# Editing a nanobody against archaeal ribosomal protein uL13

The nanobody covered a largely helical surface of uL13, a protein of the archaeal large ribosomal subunit. The patch mixed aromatic and aliphatic side chains with glutamates and lysines, and extended onto an adjoining strand and loop.

Target sequence: MTVIDAEGAILGRLASEVAKRVLRGEEIVIVNAEMVVITGNKDWIIKTYQEEREKKNVANPRRFGPKFPRRPDDILRRTIRKMLPYKKPKGREAFKRVKVYVGNPKNLTVDEKISHKLNTTKYITLAELSKHLGAKF

Starting nanobody: QVQLVESGGGLVQAGGSLRLSCAASGYPFSRIRFGWYRQAPGKERELVAGITSRGRYTYYADSVKGRFTISRDNAKNTVYLQMNSLKPEDTAVYYCAAGRRPYNLFDYWGQGTQVTVSS

Predicted structure:
């Protein structure tokens, strides 16, 4: 079991690395998911996710998949799942090896920190994005 | 996989108008979000306008708000940037950009089209 502090990690890069590691059999716990970032214009990112949320929140009984995630931990977990071969048992078993938390509620000792150099001042944290999506956390 | 072809750039006098077009192919058009970026010499590329995949939301940089309008025509698989009241500071190479995933905002880029606004 590896405990990763995700503060300052770029969402897509973090998710890709975690997906590769859990496919190899590593068990990973991610803490501080709310401090993960998406680079780019804040208002544009919010609008992009708002439209995605609205697509998934339409009451359509033929769409039985999970609703679009709003919480920071759920957004990160969904992003990781989308990078796994989830249609195959291998991908579903790999996804069971990942746990994601807002903050560090179990006071786990951090084994590794993943952060990324930001080449821009424009970004949004998952905490701020989640608030715009209506999440309480 | 997504292919983008811009057109409509050129030389125009200050106060004039241009309409940029971006034809998209290689992926279902209704599932793609689009943006227009511009890059002036010596400056960073900046997002000027954006439109979400269903077109419900648009974005405009403050410097162009009220003057530029982004739109999409799903029947023609084309995104437009209507640029009115052009100023010399709007002179740049304009790029159409496309994205399929919300966390990878724009993965695909056109070659760019030059817009030059003379005083």
């Amino acid at each position: 079991m590896t405990v990763i502090d995700a503060e300052g990690a770029i969402l897509g890069r973090l998710a890709s690395e975690v997906a590769k590691r859990v496919l190899r059999g590593e068990e990973i716990v991610i803490v501080n998911a709310e401090m993960v970032v998406i680079t780019g214009n804040k208002d544009w990112i919010i609008k992009t996710y708002q439209e995605e949320r609205e697509k998934k929140n339409v009451a359509n009984p033929r769409r039985f998949g999970p609703k679009f995630p709003r919480r920071p931990d759920d957004i990160l977990r969904r992003t990781i799942r989308k990078m796994l071969p989830y249609k195959k048992p291998k991908g579903r078993e790999a996804f069971k090896r990942v746990k994601v938390y807002v903050g560090n509620p179990k006071n786990l000792t951090v084994d590794e920190k993943i952060s990324h150099k930001l080449n821009t001042t424009k970004y949004i944290t998952l905490a701020e994005l989640s608030k715009h999506l209506g999440a309480k956390f | 996989q997504v292919q983008l072809v811009e057109s409509g750039g050129g030389l125009v006098q200050a106060g004039g108008s241009l309409r940029l077009s971006c034809a998209a192919s290689g992926y279902p058009f209704s599932r793609i979000r689009f943006g227009w970026y511009r890059q002036a010499p010596g400056k960073e590329r900046e997002l000027v306008a954006g439109i979400t995949s269903r077109g419900r939301y648009t974005y405009y940089a403050d410097s162009v708000k009220g003057r530029f309008t982004i739109s999409r025509d799903n029947a023609k698989n084309t995104v437009y940037l209507q640029m009115n009241s052009l100023k010399p500071e709007d002179t740049a190479v304009y790029y159409c950009a496309a994205g399929r995933r919300p966390y990878n905002l724009f993965d695909y880029w056109g070659q760019g089209t030059q817009v030059t606004v003379s005083s």

All structures and outcomes were inferred from computational predictions, and none was measured. Each trial modified the best design so far, called the template. Edited residues belong to the binder and their contact partners to the target; both chains are numbered sequentially, without an antibody numbering scheme.

## 1. T52H/L105Y

In CDR2, Thr52 lay against target Trp44 and hydrogen-bonded to Glu51; in CDR3, Leu105 touched Trp44 and Ile45. In our computational screen, T52H/L105Y was predicted to weaken binding.

His52 bonded to Thr48 instead, and Tyr105 to the Asn41 backbone. Target Glu51 gained a salt bridge with binder Arg33 but lost its bond to binder Gly55, suggesting that the larger histidine unsettled CDR2.

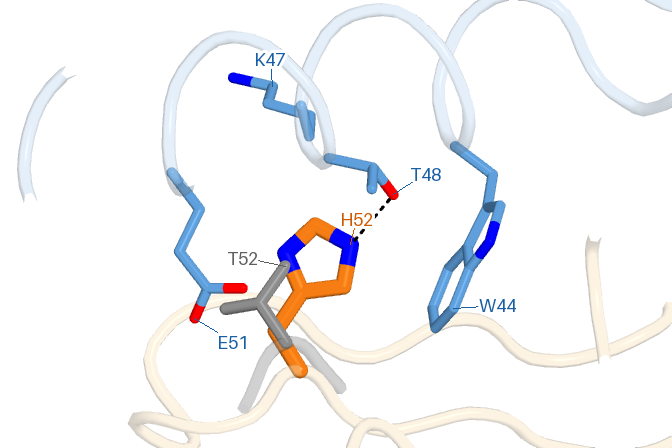
T52H beside target Trp44, Thr48 and Glu51, with the old side chain gray, the new one orange and target residues blue. Dashes in these pictures mark polar contacts in a single prediction; the description keeps to bonds found in a majority of the models.

## 2. R33K/L105F

Arg33, in CDR1, rested on target Trp44 and Thr48 and formed a salt bridge with Glu52, while Leu105 met Trp44 and Ile45. The R33K/L105F variant's predicted affinity sank below the template's.

Lys33 kept the packing without the salt bridge, and Phe105 additionally reached Gly40 and Asn41. Either lysine's shorter reach or the ring's bulk may have been responsible.

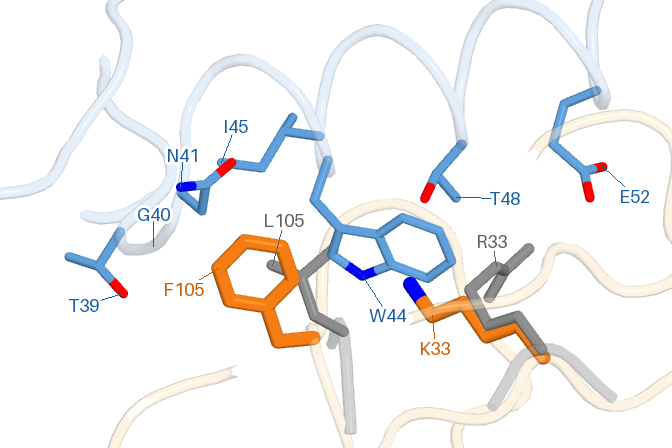
R33K/L105F with target Asn41, Trp44, Ile45, Thr48 and Glu52.

## 3. I51V/R56Y/Y57K

Within CDR2, Ile51 grazed target Trp44, Arg56 paired with Glu54, and Tyr57 spanned Lys47, Gln50, Glu51 and Glu54. When I51V/R56Y/Y57K was introduced into the template, modelled binding was greatly weakened.

Val51 remained peripheral. The salt bridge to Glu54 passed from position 56 to Lys57, which packed against neither glutamate. Relocating the charge apparently could not replace tyrosine's broad coverage of the helix.

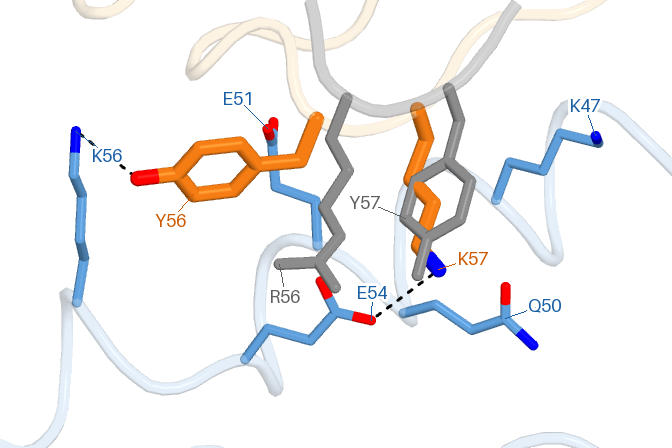
R56Y/Y57K with target Lys47, Gln50, Glu51 and Glu54.

## 4. R33I/R54S/L105I

Arg33 contacted target Trp44, Thr48 and Glu52, Arg54 in CDR2 leaned on Glu51 and Lys55, and Leu105 touched Trp44 and Ile45. R33I/R54S/L105I was predicted to weaken binding sharply.

Ser54 hydrogen-bonded to Glu51, but binder Gly55 and Arg56 lost their backbone bonds to it. Ile33 retained only Trp44, and Ile105 had no lasting partner. Losses across all three loops probably added up.

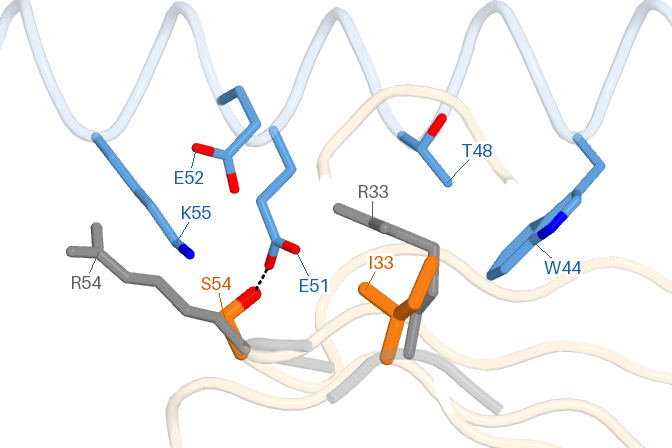
R33I/R54S with target Trp44, Glu51, Glu52 and Lys55.

## 5. G55E/R56H

Gly55 and Arg56 both offered backbone hydrogen bonds to target Glu51, and the arginine also paired with Glu54. The G55E/R56H variant's expected affinity fell far below the template's.

Glu55 scarcely reached Glu51, and His56 made no stable contact. Adding an acid while removing a positive charge plausibly suited this acidic stretch poorly.

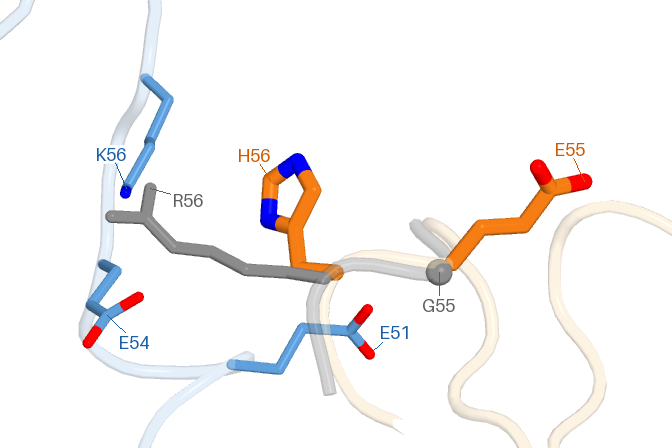
G55E/R56H with target Glu51, Glu54 and Lys56.

## 6. R54Y/G55H/Y59L

Arg54 and Gly55 engaged target Glu51; further along CDR2, Tyr59 hydrogen-bonded to Asn41 and lay against Asp43 and Trp44. With R54Y/G55H/Y59L in the template, computed binding was much weaker.

Tyr54 preserved arginine's packing, but His55 and Leu59 lost their predecessors' hydrogen bonds. Binder Arg56 also released target Glu54, hinting that the loop's shape depended on a small, flexible glycine.

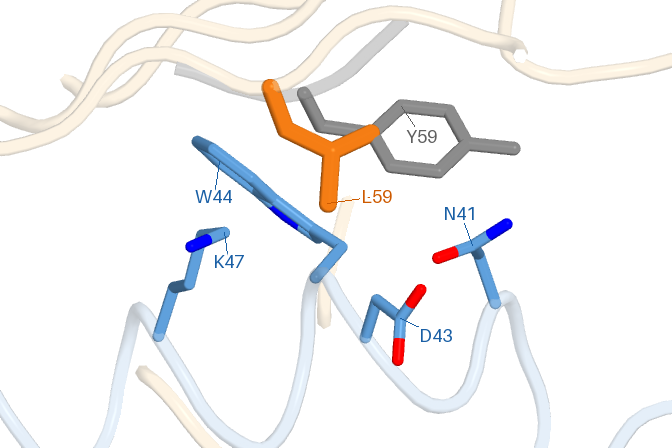
Y59L with target Asn41, Asp43, Trp44 and Lys47.

## 7. G50M/T52I

Gly50 in CDR2 only brushed target Trp44, whereas Thr52 packed against it and bonded to Glu51. In the screen, G50M/T52I was predicted to weaken binding severely.

The variant could not be placed reliably, leaving its contacts unknown. Crowding near Trp44 and removal of the threonine hydroxyl were both plausible causes.

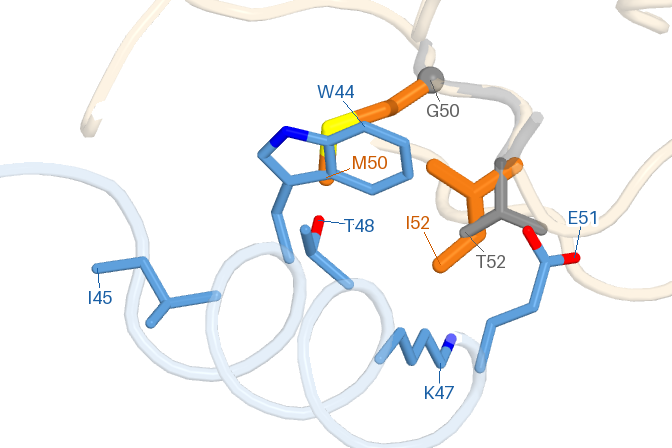
G50M/T52I laid onto the template's pose, with target Trp44, Thr48 and Glu51.

## 8. S53I/P102W

Ser53 in CDR2 bonded to target Glu51 through both backbone and side chain, and Pro102 in CDR3 sat against Tyr49 and Glu52. The S53I/P102W variant's predicted affinity rose above the template's, and it became the new template.

Ile53 kept only the backbone bond. Trp102 reached Phe68, Arg78 and Lys82, hydrogen-bonded to Thr79, and added a backbone hydrogen bond with Tyr49. These additions probably outweighed the lost hydroxyl, although neither edit was tested alone.

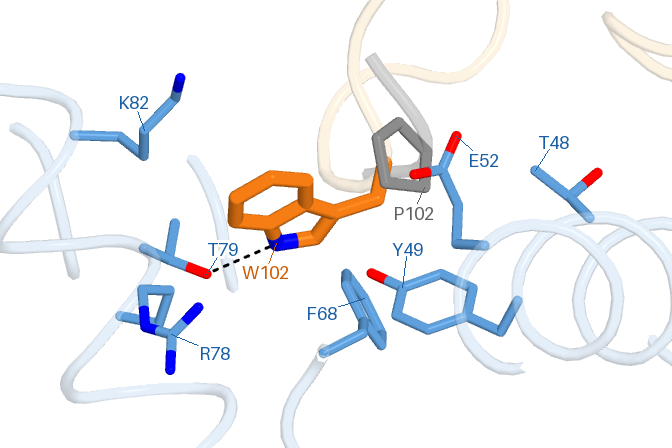
P102W with target Tyr49, Phe68, Arg78, Thr79 and Lys82.

## 9. R33S/T52V

Arg33 now touched target Thr48 and paired with Glu52, while Thr52 still met Trp44 and Glu51. When R33S/T52V was introduced, modelled binding was greatly weakened.

No dependable arrangement of the complex emerged. Valine resembles threonine in shape but lacks its hydroxyl, and serine has neither arginine's length nor its charge, so either edit could have removed an anchor.

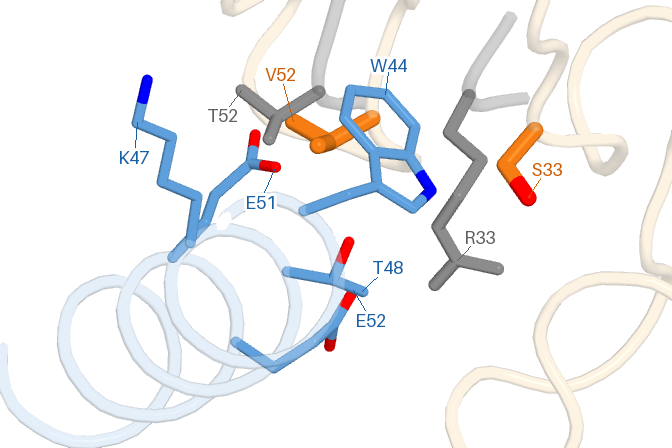
R33S/T52V with target Trp44, Thr48, Glu51 and Glu52.

## 10. Y59F/Y103R

Tyr59 hydrogen-bonded to target Asn41, and Tyr103 in CDR3 nestled among Leu11, Gly12, Thr79 and Met83. Our screen predicted that Y59F/Y103R would weaken binding.

Phe59 lost that bond, and Arg103 left the largely nonpolar patch for the Lys82 backbone. Binder Trp102 also parted from target Tyr49. A new salt bridge from binder Arg101 to target Glu52 seemingly could not compensate.

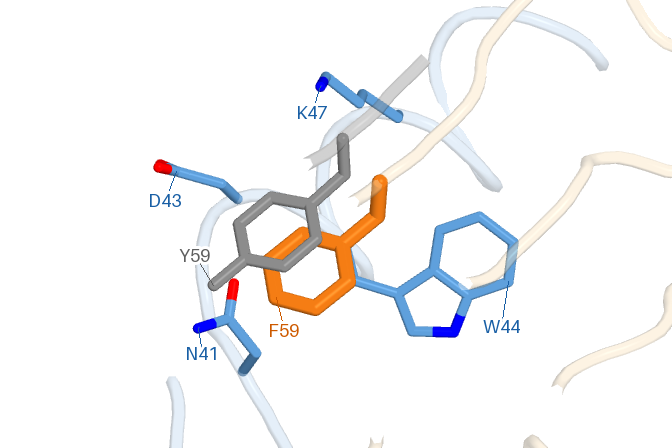
Y59F with target Asn41, Asp43 and Trp44.

## 11. F34I/L105I

Phe34 in CDR1 made only glancing contact with target Trp44, and Leu105 now rested on Ile45 and Thr48. The F34I/L105I variant's computed affinity dropped below the template's.

Ile34 had no consistent partner, while Ile105 touched Trp44 and Ile45. These modest shifts did not explain the result.

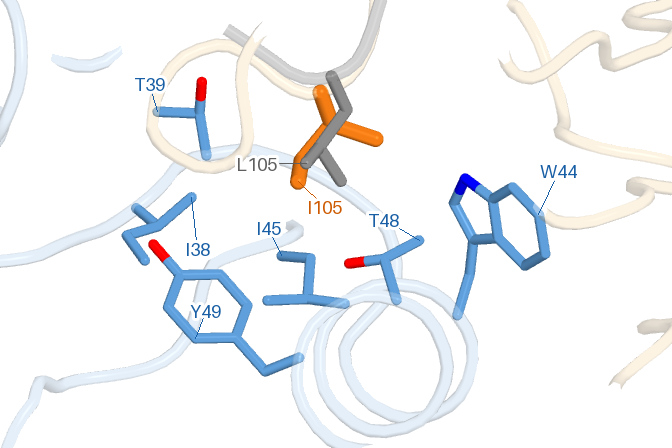
L105I with target Trp44, Ile45 and Thr48.

## 12. I53Q/R54K/Y57I

Ile53 and Arg54 made backbone bonds to target Glu51, and Tyr57 lay along the helix, bonding to Glu54. Introducing I53Q/R54K/Y57I left predicted binding far weaker.

The binder's position was too uncertain to assign contacts. Losing the tyrosine's ring and hydroxyl was a reasonable suspect, consistent with trial 3.

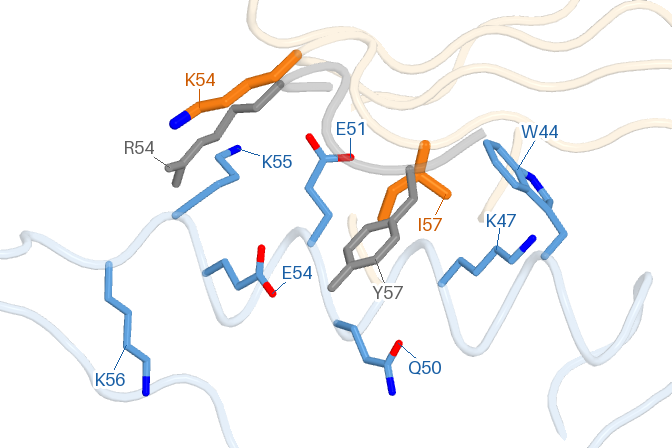
R54K/Y57I with target Lys47, Gln50, Glu51, Glu54 and Lys55.

## 13. T52S/R54Y

Thr52 packed against target Trp44 and Glu51, and Arg54 against Glu51 and Lys55. T52S/R54Y was predicted to reduce binding substantially.

Ser52 kept the hydrogen bond to Glu51 but lost the packing, whereas Tyr54 reproduced arginine's contacts. Binder Gly55 and Trp102 each lost a hydrogen bond. Threonine's methyl group may therefore have mattered alongside its hydroxyl, though Tyr54 could have shared the blame.

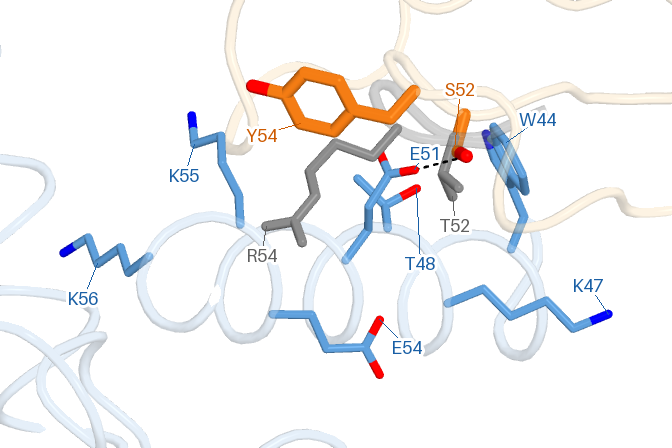
T52S/R54Y with target Trp44, Glu51 and Lys55.

## 14. I53P/R54K

Ile53 and Arg54 both held target Glu51 through their backbones, and the arginine also touched Lys55. The I53P/R54K variant's expected affinity sank below the template's.

Pro53 hardly met Glu51, and Lys54 no longer reached Lys55. Proline has no backbone amide hydrogen to donate, which probably contributed to the decline.

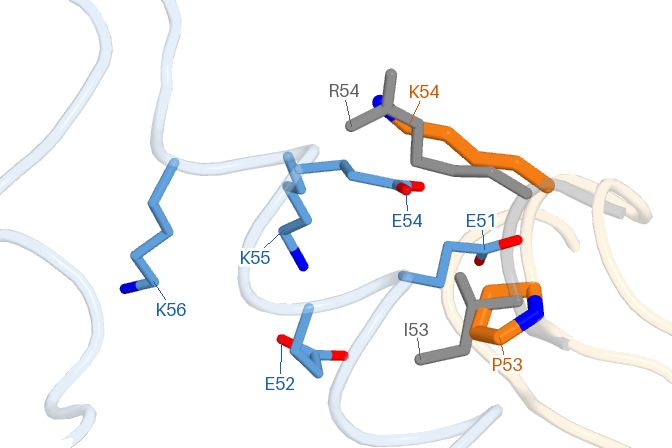
I53P/R54K with target Glu51, Glu54 and Lys55.

## 15. G50R/Y59F/L105F

Gly50 skimmed target Trp44, Tyr59 bonded to Asn41, and Leu105 contacted Ile45 and Thr48. When G50R/Y59F/L105F entered the template, modelled binding was severely weakened.

As in trial 7, a long side chain at position 50 accompanied an unresolved binding geometry. Space beside Trp44 may have been limited, although both other edits had also appeared in unfavorable variants.

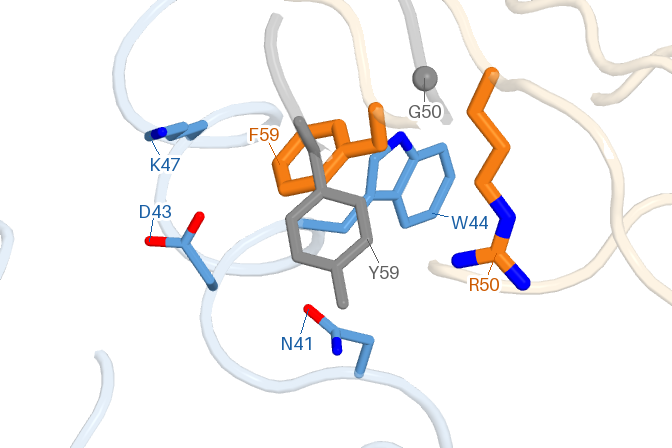
G50R/Y59F with target Asn41, Asp43, Trp44 and Lys47.

## 16. I53S/W102T/L105E

Ile53 made a backbone bond to target Glu51, Trp102 stretched from Tyr49 to Lys82, and Leu105 lay on Ile45 and Thr48. In our screen, I53S/W102T/L105E was predicted to strengthen binding, and all three edits were kept.

The restored Ser53 hydrogen-bonded to Glu51 and Lys55. Thr102 fitted against Thr48, Tyr49 and Glu52, keeping the backbone bond with Tyr49 and adding a side-chain bond. Glu105 touched Gly40, bonded to the Asn41 backbone and made a backbone hydrogen bond with Trp44. Together, these polar contacts may have outweighed tryptophan's larger footprint.

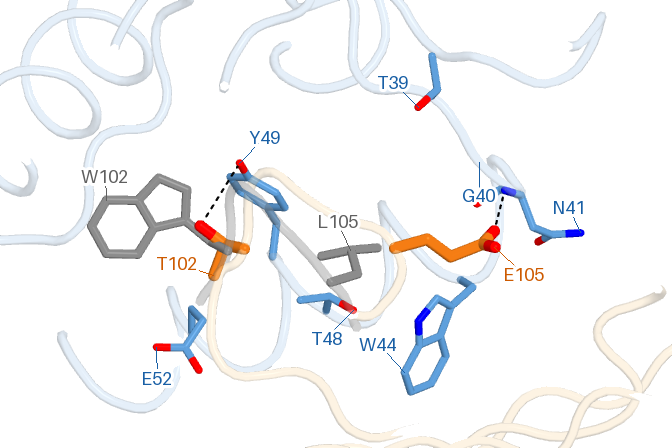
W102T/L105E with target Gly40, Asn41, Trp44, Thr48, Tyr49 and Glu52.

## The final design and the target's preferences

Trial 16 gave the best predicted binder, which differed from the start only by P102T/L105E and had a confidently modelled interface.

Final nanobody: QVQLVESGGGLVQAGGSLRLSCAASGYPFSRIRFGWYRQAPGKERELVAGITSRGRYTYYADSVKGRFTISRDNAKNTVYLQMNSLKPEDTAVYYCAAGRRTYNEFDYWGQGTQVTVSS

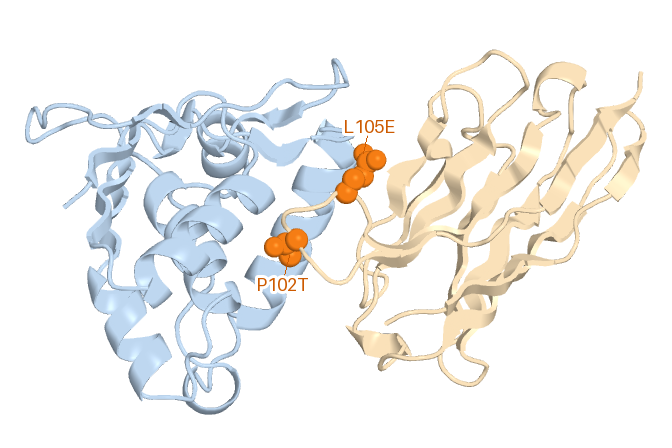
The final complex, with the target pale blue, the binder pale orange and the side chains of P102T/L105E as orange spheres.

Because every trial combined edits, preferences at single positions remained inferences. The predictions favored a CDR2 that surrounded target Glu51 with hydrogen bonds, using binder Thr52 and the backbone of positions 53 to 56, with arginine at 54 and glycine at 55. They also favored a positive Arg56 and an aromatic Tyr57 facing target Glu54, and the Tyr59 hydroxyl facing target Asn41. Binder Arg33, Leu47 and Phe106 helped enclose target Trp44, although the final design lacked Arg33's original salt bridge.

Both predicted gains involved CDR3. Position 102 accommodated tryptophan or threonine, each bonding with target Tyr49; Tyr103 suited the nonpolar patch around target Leu11 and Met83; and Glu105 supplied a hydrogen-bond acceptor beside the target loop. The predictions disfavored variants with long side chains at binder position 50, proline at 53, aromatic rings or isoleucine at 105, or the tested replacements for Arg33, Thr52 and the stretch from Arg54 to Tyr57.